# A nanobody against L-fuculose-phosphate aldolase

Target, L-fuculose-phosphate aldolase from Thermotogae: MKKKILEASKFIVENGLVKGTWGNISIRYEDKIYITPSGIPYDILTEDMVSVVDLKGNHIEGLNPSSELPTHLEIYRTREDVNAIVHTHPIFSTTVSLVADHIPPLIEDSVMILGSKILVAEYALAGTEDLAINVVKALGNNNAVLLKNHGLITVGVDIKEALTASLVCEKTAEIYLYALNIGKFSTLSEEDAIMLRNKYLNSYRQIEKDVR

Starting nanobody (VHH): EVQLVESGGGVVQPGGSLRLSCAASGFTFDDYHDYWYRQAAGIERELIAYIGYDDRTAYVDSVKGRFTISRDNSENTMYLQMNSLRAEDTGLYYCARVDAELADSATGMDDFLHWGQGTLVTVSS

The two are predicted to dock like this:
Amino acid sequence: MKKKILEASKFIVENGLVKGTWGNISIRYEDKIYITPSGIPYDILTEDMVSVVDLKGNHIEGLNPSSELPTHLEIYRTREDVNAIVHTHPIFSTTVSLVADHIPPLIEDSVMILGSKILVAEYALAGTEDLAINVVKALGNNNAVLLKNHGLITVGVDIKEALTASLVCEKTAEIYLYALNIGKFSTLSEEDAIMLRNKYLNSYRQIEKDVR
Amino acid sequence: EVQLVESGGGVVQPGGSLRLSCAASGFTFDDYHDYWYRQAAGIERELIAYIGYDDRTAYVDSVKGRFTISRDNSENTMYLQMNSLRAEDTGLYYCARVDAELADSATGMDDFLHWGQGTLVTVSS
């Protein structure tokens, strides 16, 4: 699990989702949470530095966890299907968090992977229980939530899904900002968005569960 | 006014030892991370050692096993014990400090780091 944290940290930097130490990544495995440590730049992160906590947030090994651990814990507590969380500060998703209440159902792949309507969580200071509560409320059953004046959180059944959701959400946010600037655009119907989301949850996720 | 002041630099032969000190004053944080960086001529500063607010430590591979970071909160001082010094360890050594809550903030910790002036370590050539 620690190696997966390192690989994901490299991935989010290489794809421009963060710069330096500005994000955090966690994986839940066997009643433990593996999370990026506080104050360590991703380019020097090693396996022995990766923080490990229990489900209550008590430290087990590695360095002290990211100060945003409370939000990760609250998501894991409320979403039994989530085993990976990626928090980033990408330009387009962050911009949408400043100017809109949500991202409507725009594109088939975003609806399938992220959810039919991507909400913006109410503002609270990073690292607080208030932010954790706001994030979970806005996240619902989706794979993505925007944080007002802050950034993006994506989740998945594994780290691959969470990282894919990060890229898809950033692309969707960029498209949405262009559409808003043009002023007239179409959305998918609520019925089509729900059908696409359900097709993803029932077909693509179950394929990964059957791979044994 | 917050301040970090390094001392203990000097000239030493290969294989020798030095102990750097960093005196901190004026900080009102509850929790902070402390760092040692070094800068060789013509190279950007590189992080070499870390001690978290909970006293857990980490090192880059090039100094692991030779350098030890420590801290005495009662004296507001952090230290870097450098053993088995090599020519490539020559450079300007800076201590740095950040509020632990700002280290993980959205804008990145670089803007919130407090720096000392540096102390020169020369491993004889």

The site consists mostly of target loops. The segment from S38 to P41 meets all three of the binder's CDRs, the loop from H59 to N64 faces CDR2, and W22 and S67 face CDR3. Numbering is sequential along each chain and follows no antibody scheme. All structures and outcomes here are computational predictions assessed at the interface, with nothing measured.

## The S38 loop and its neighbours

With Y50W, A100H and D104S, predicted binding is much weaker than for the starting nanobody, the initial running best. Binder Y50 originally hydrogen-bonds to the target's S38 backbone, while D104 bonds to target S38, G39 and S67. Serine lacks aspartate's reach and charge, which may matter, but the design cannot be placed reliably enough to tell.

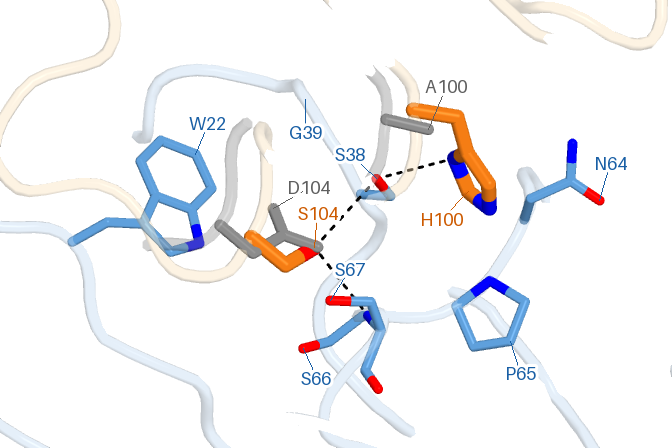
D104S and A100H near target S38, G39 and S67, with old side chains gray, new ones orange and target residues blue. Throughout, dashed lines are the polar contacts of just the one model drawn; some don't hold up in repeat predictions, and the text doesn't count them.

Combining H33N, Y50H and D54S is predicted to destabilize the complex greatly. Binder positions 33 and 50 both lose their hydrogen bonds to target S38, and the smaller H50 touches target I40 without reaching L63. The new serine bonds to target N64, apparently too little compensation.

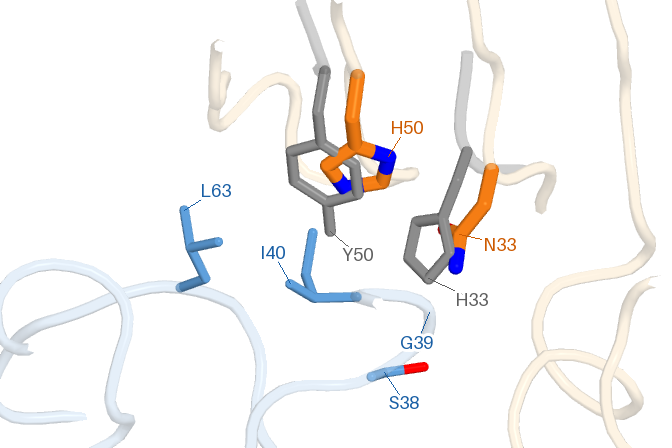
Y50H and H33N beside target S38, I40 and L63.

Y50A, D54I and A100L together are predicted to be very harmful. No dependable pose emerges. Alanine removes the ring that rests against target I40 and L63, plausibly leaving this hydrophobic patch uncovered.

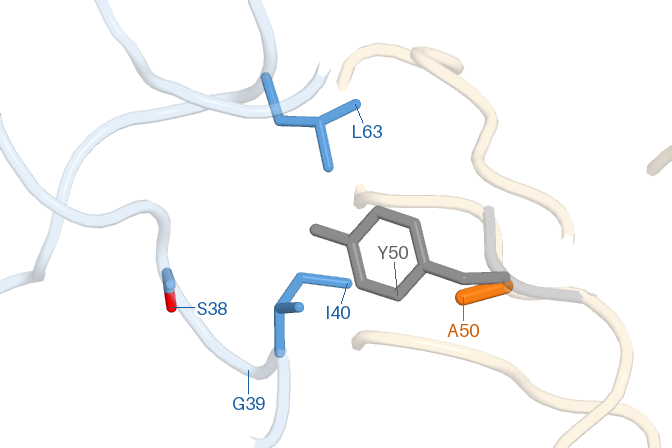
Y50A overlaid on the earlier pose, with target S38, I40 and L63.

Predicted binding is weaker with H33Y, A106P and T107V. The binder shifts: P106 meets target W22, G39 and P41 in place of H89, and V107 reaches target V18 and Y42. Y33 keeps the bond to target S38, but binder D104 loses its packing there and its bond to target G39, gaining one to S66. The new contacts seem not to repay the disturbance.

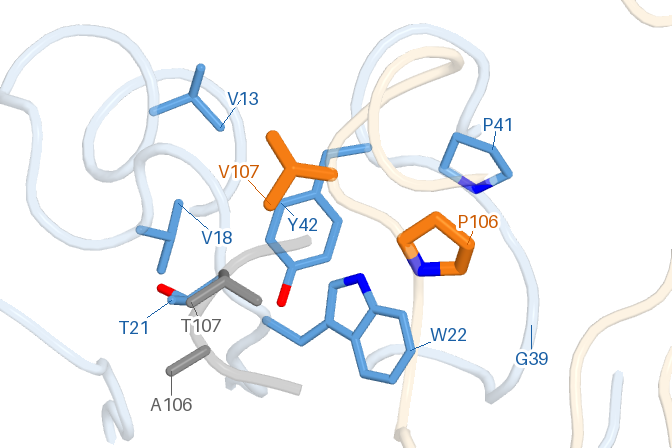
A106P and T107V near target V18, W22 and P41, with the old binder overlaid on the new pose.

The design carrying Y53W, D104I and G108A has much weaker predicted binding. W53 still lies against target N64, and A108 meets target G20. I104 touches target W22, but its side chain cannot hydrogen-bond, and losing the network with target S38, G39 and S67 is the likeliest cost.

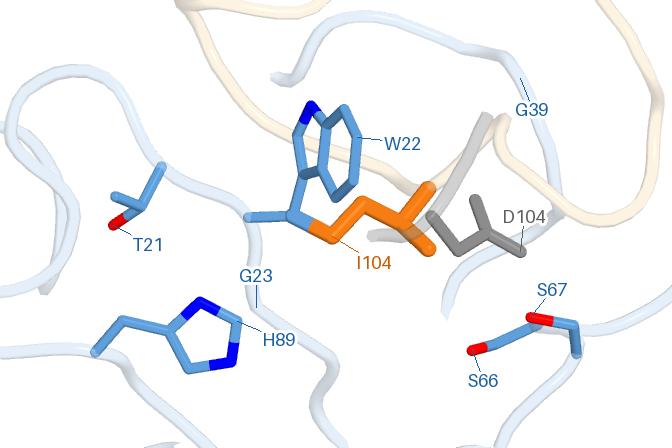
D104I among target W22, G39, S66 and S67.

## The I40 and L63 patch and the flanking loops

Y50D, Y53F and D54T are predicted to destabilize the complex severely. The pose is uncertain, leaving only chemical inference: aspartate would bring charge to target I40 and L63, and phenylalanine lacks the hydroxyl with which binder Y53 can bond to target N64.

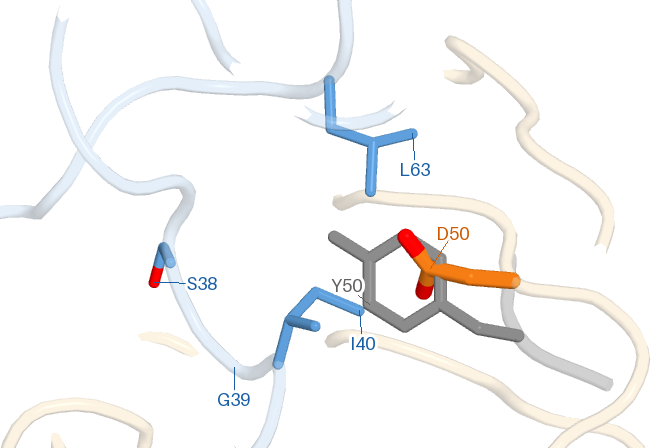
Y50D beside target S38, I40 and L63.

Substituting R56Y, E101A and A106I makes predicted binding far weaker. In the running best, R56 bonds to target H59 and lies along L63, A106 touches target H89, and E101 only grazes target S67. Without a trustworthy new pose, the contacts cannot explain the loss.

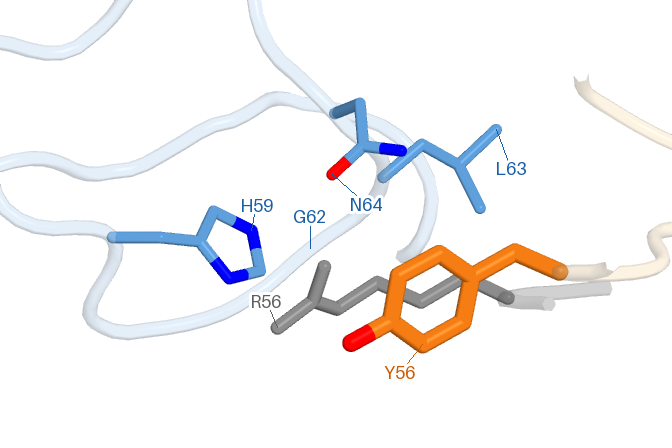
R56Y near target H59, L63 and N64.

A large loss of predicted binding follows Y50R, A58I and A100M. R50 preserves the backbone bond to target S38, and M100 remains peripheral. However, neither R50 nor I58 retains contact with target L63, and binder R56 stops packing against target H59. This suggests that the hydrogen bond cannot stand in for nonpolar coverage.

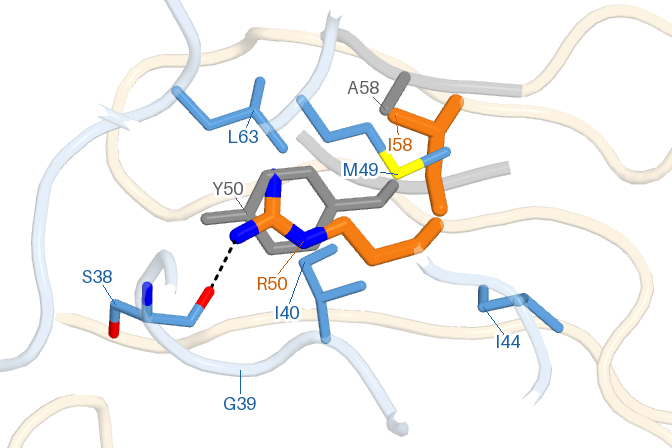
Y50R and A58I with target S38, I40, M49 and L63.

R56N, D104Y and T107Y are predicted to be strongly harmful, and the binder finds no reliable placement. Asparagine may be too short to reach target H59, while a bulky ring at binder position 104 probably fits poorly between target S38 and S67.

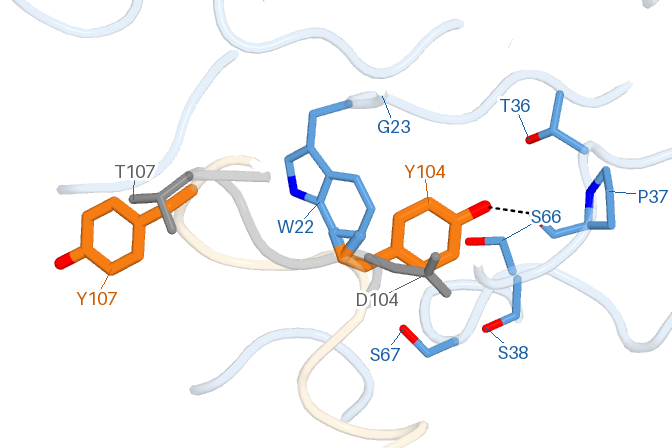
D104Y and T107Y near target W22, S38 and S67.

With Y50I, R56P and G108N, predicted binding is stronger, and this design becomes the running best. I50 covers target I40 and L63, and P56 sits against target L63 and N64, although the old side chains' bonds to target S38 and H59 disappear. N108 has no lasting partner. Binder H33 gains contact with target N64, and T107 nestles against target W22, while L47, D54 and A106 each give up a contact. Compact nonpolar side chains plausibly suit the patch, but no substitution is tested alone.

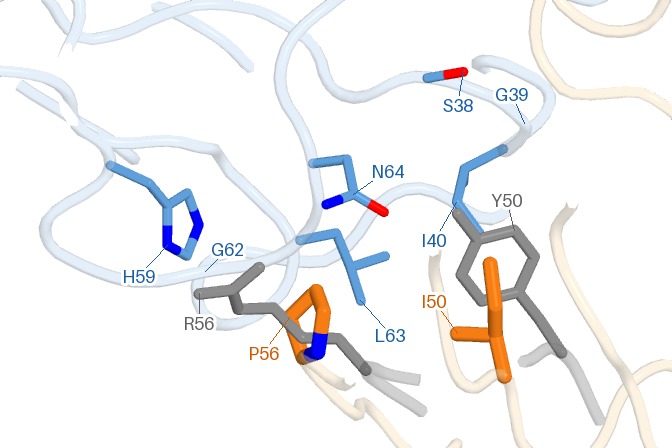
R56P and Y50I beside target I40, H59, L63 and N64.

## The T21 and W22 loop and the adjoining surface

Adding Y59L, S105Y and M109F is predicted to stabilize the complex, and all three carry forward into the running best. Where S105 had no consistent contact, Y105 reaches target A126 and bonds through its backbone to target W22. F109 extends methionine's contact with target G39 to T21 and P41, and binder A106 gains a backbone bond to target T21. L59 stays marginal, so the aromatic rings, with their broad packing surfaces, are the likelier contributors.

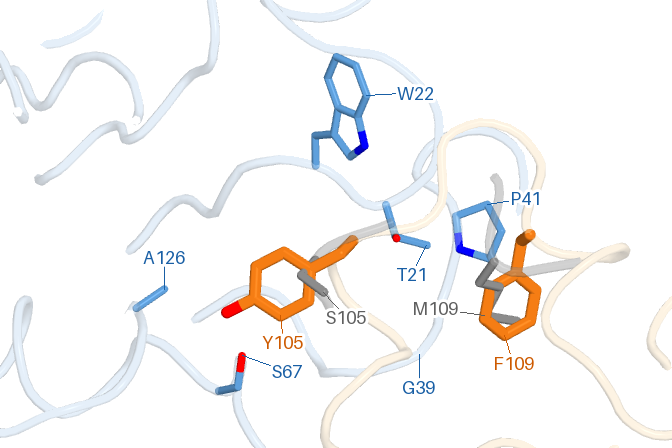
M109F and S105Y with target T21, W22, P41 and A126.

I50Y, L59Y and T107V leave predicted binding much weaker than for the running best. Y50 recovers its bond to target S38 while covering I40 and L63, V107 still touches target W22, and Y59 has no regular partner. These contacts do not account for the drop.

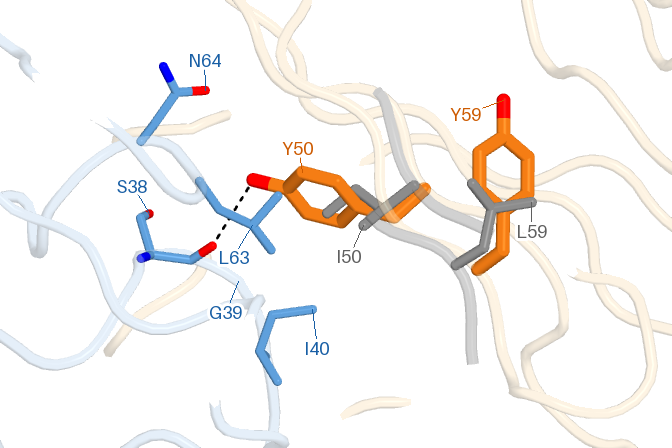
I50Y and L59Y, shown with target S38, I40 and L63.

Together, P56L, Y105S and F109A are predicted to be very harmful. The pose moves, with S105 losing target A126 and A109 exchanging target T21, G39 and P41 for W22. L56 lacks proline's contact with target N64, and binder I50 leaves target L63. Removing both rings may loosen CDR3, though losing the proline could also drive the shift.

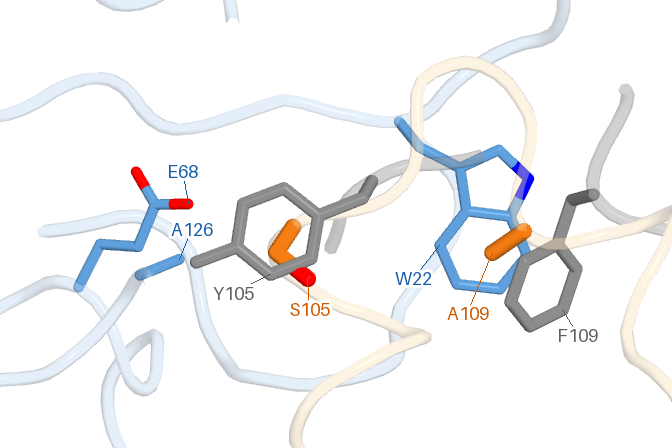
Y105S and F109A near target W22 and A126, with the old binder overlaid on the new pose.

Predicted binding falls sharply with H33Y, L59Y and A106P. Y33 keeps histidine's contacts and adds target G39, while position 59 remains peripheral. P106 touches target W22 but loses the backbone bonding to T21, and binder Y105 leaves target A126. Proline's missing amide hydrogen and restricted backbone offer a possible explanation.

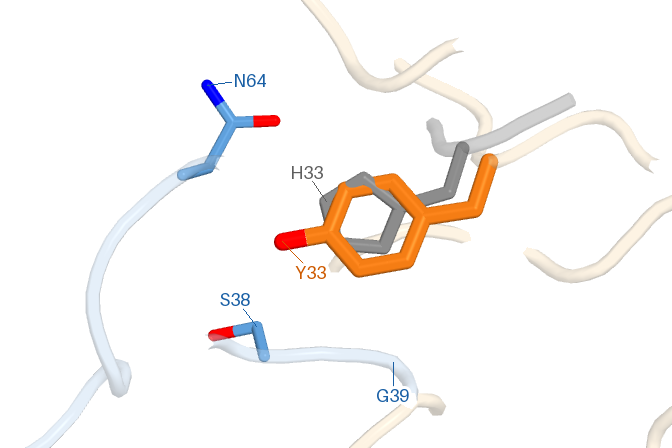
H33Y beside target S38, G39 and N64.

The combination of I50Y, Y105R and A106V is predicted to destabilize the complex greatly. Y50 again bonds to target S38, and R105 retains the contacts with target W22 and A126. V106, however, loses the bonds to target T21, and binder H33 parts from target N64. Branched valine may disfavour the backbone shape that alanine allows.

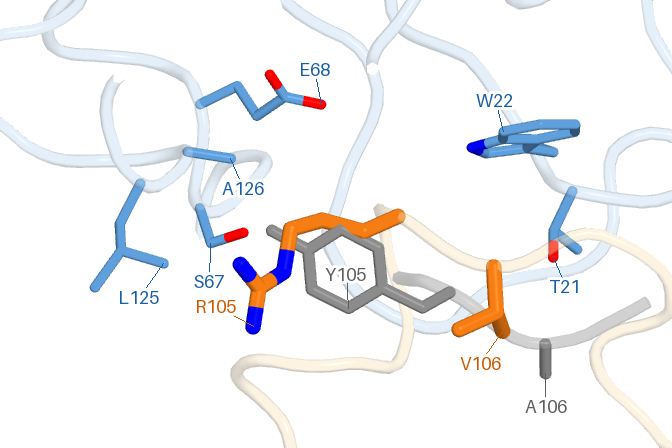
Y105R and A106V among target T21, W22 and A126.

## The N64 edge

For Y53S, P56L and F109I, predicted binding is far weaker. No pose is secure enough to interpret. The substitutions remove the binder rings lying against target N64 and the one spanning target T21, G39 and P41, so both sides of the interface may suffer.

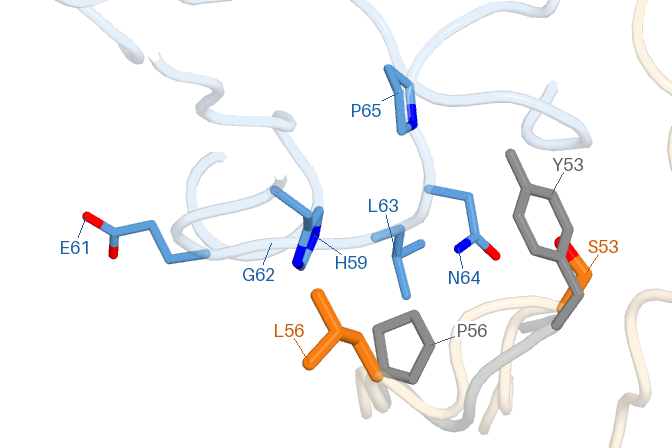
P56L and Y53S overlaid on the earlier pose, near target L63 and N64.

## The interface as a whole

The best design overall: EVQLVESGGGVVQPGGSLRLSCAASGFTFDDYHDYWYRQAAGIERELIAIIGYDDPTALVDSVKGRFTISRDNSENTMYLQMNSLRAEDTGLYYCARVDAELADYATNFDDFLHWGQGTLVTVSS

It carries Y50I, R56P, Y59L, S105Y, G108N and M109F. Its predicted binding is stronger than the starting nanobody's, and its interface is modelled with moderate confidence.

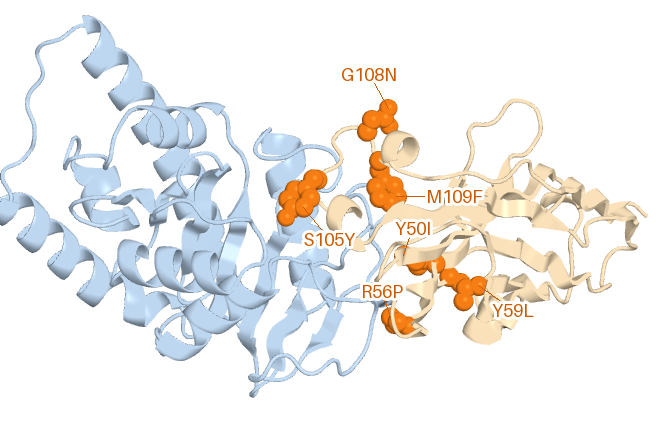
The whole final complex, with the target pale blue, the binder pale orange and side chains that differ from the start as orange spheres.

The predictions favour a polar centre with nonpolar packing on either side, although grouped substitutions make each preference an inference. At the centre, binder H33, Y35 and especially D104 supply hydrogen bonds to the surface formed by target S38, G39 and S67. On one side, compact I50, P56 and A58, together with the Y53 ring, cover target I40, L63 and N64. On the other, aromatic Y105 and F109 reach target A126 and P41 respectively, small A106 bonds through its backbone to target T21, and T107 rests against target W22. In the framework, binder L47 touches target I44, and K64 forms a salt bridge with target D48.

The predictions disfavour designs that replace binder D104, enlarge A106, strip the rings from positions 105 and 109, or put a charged, tiny or oversized residue at position 50. They favour keeping target L63 covered and the T21 backbone bonds intact over recovering a hydrogen bond from binder position 50.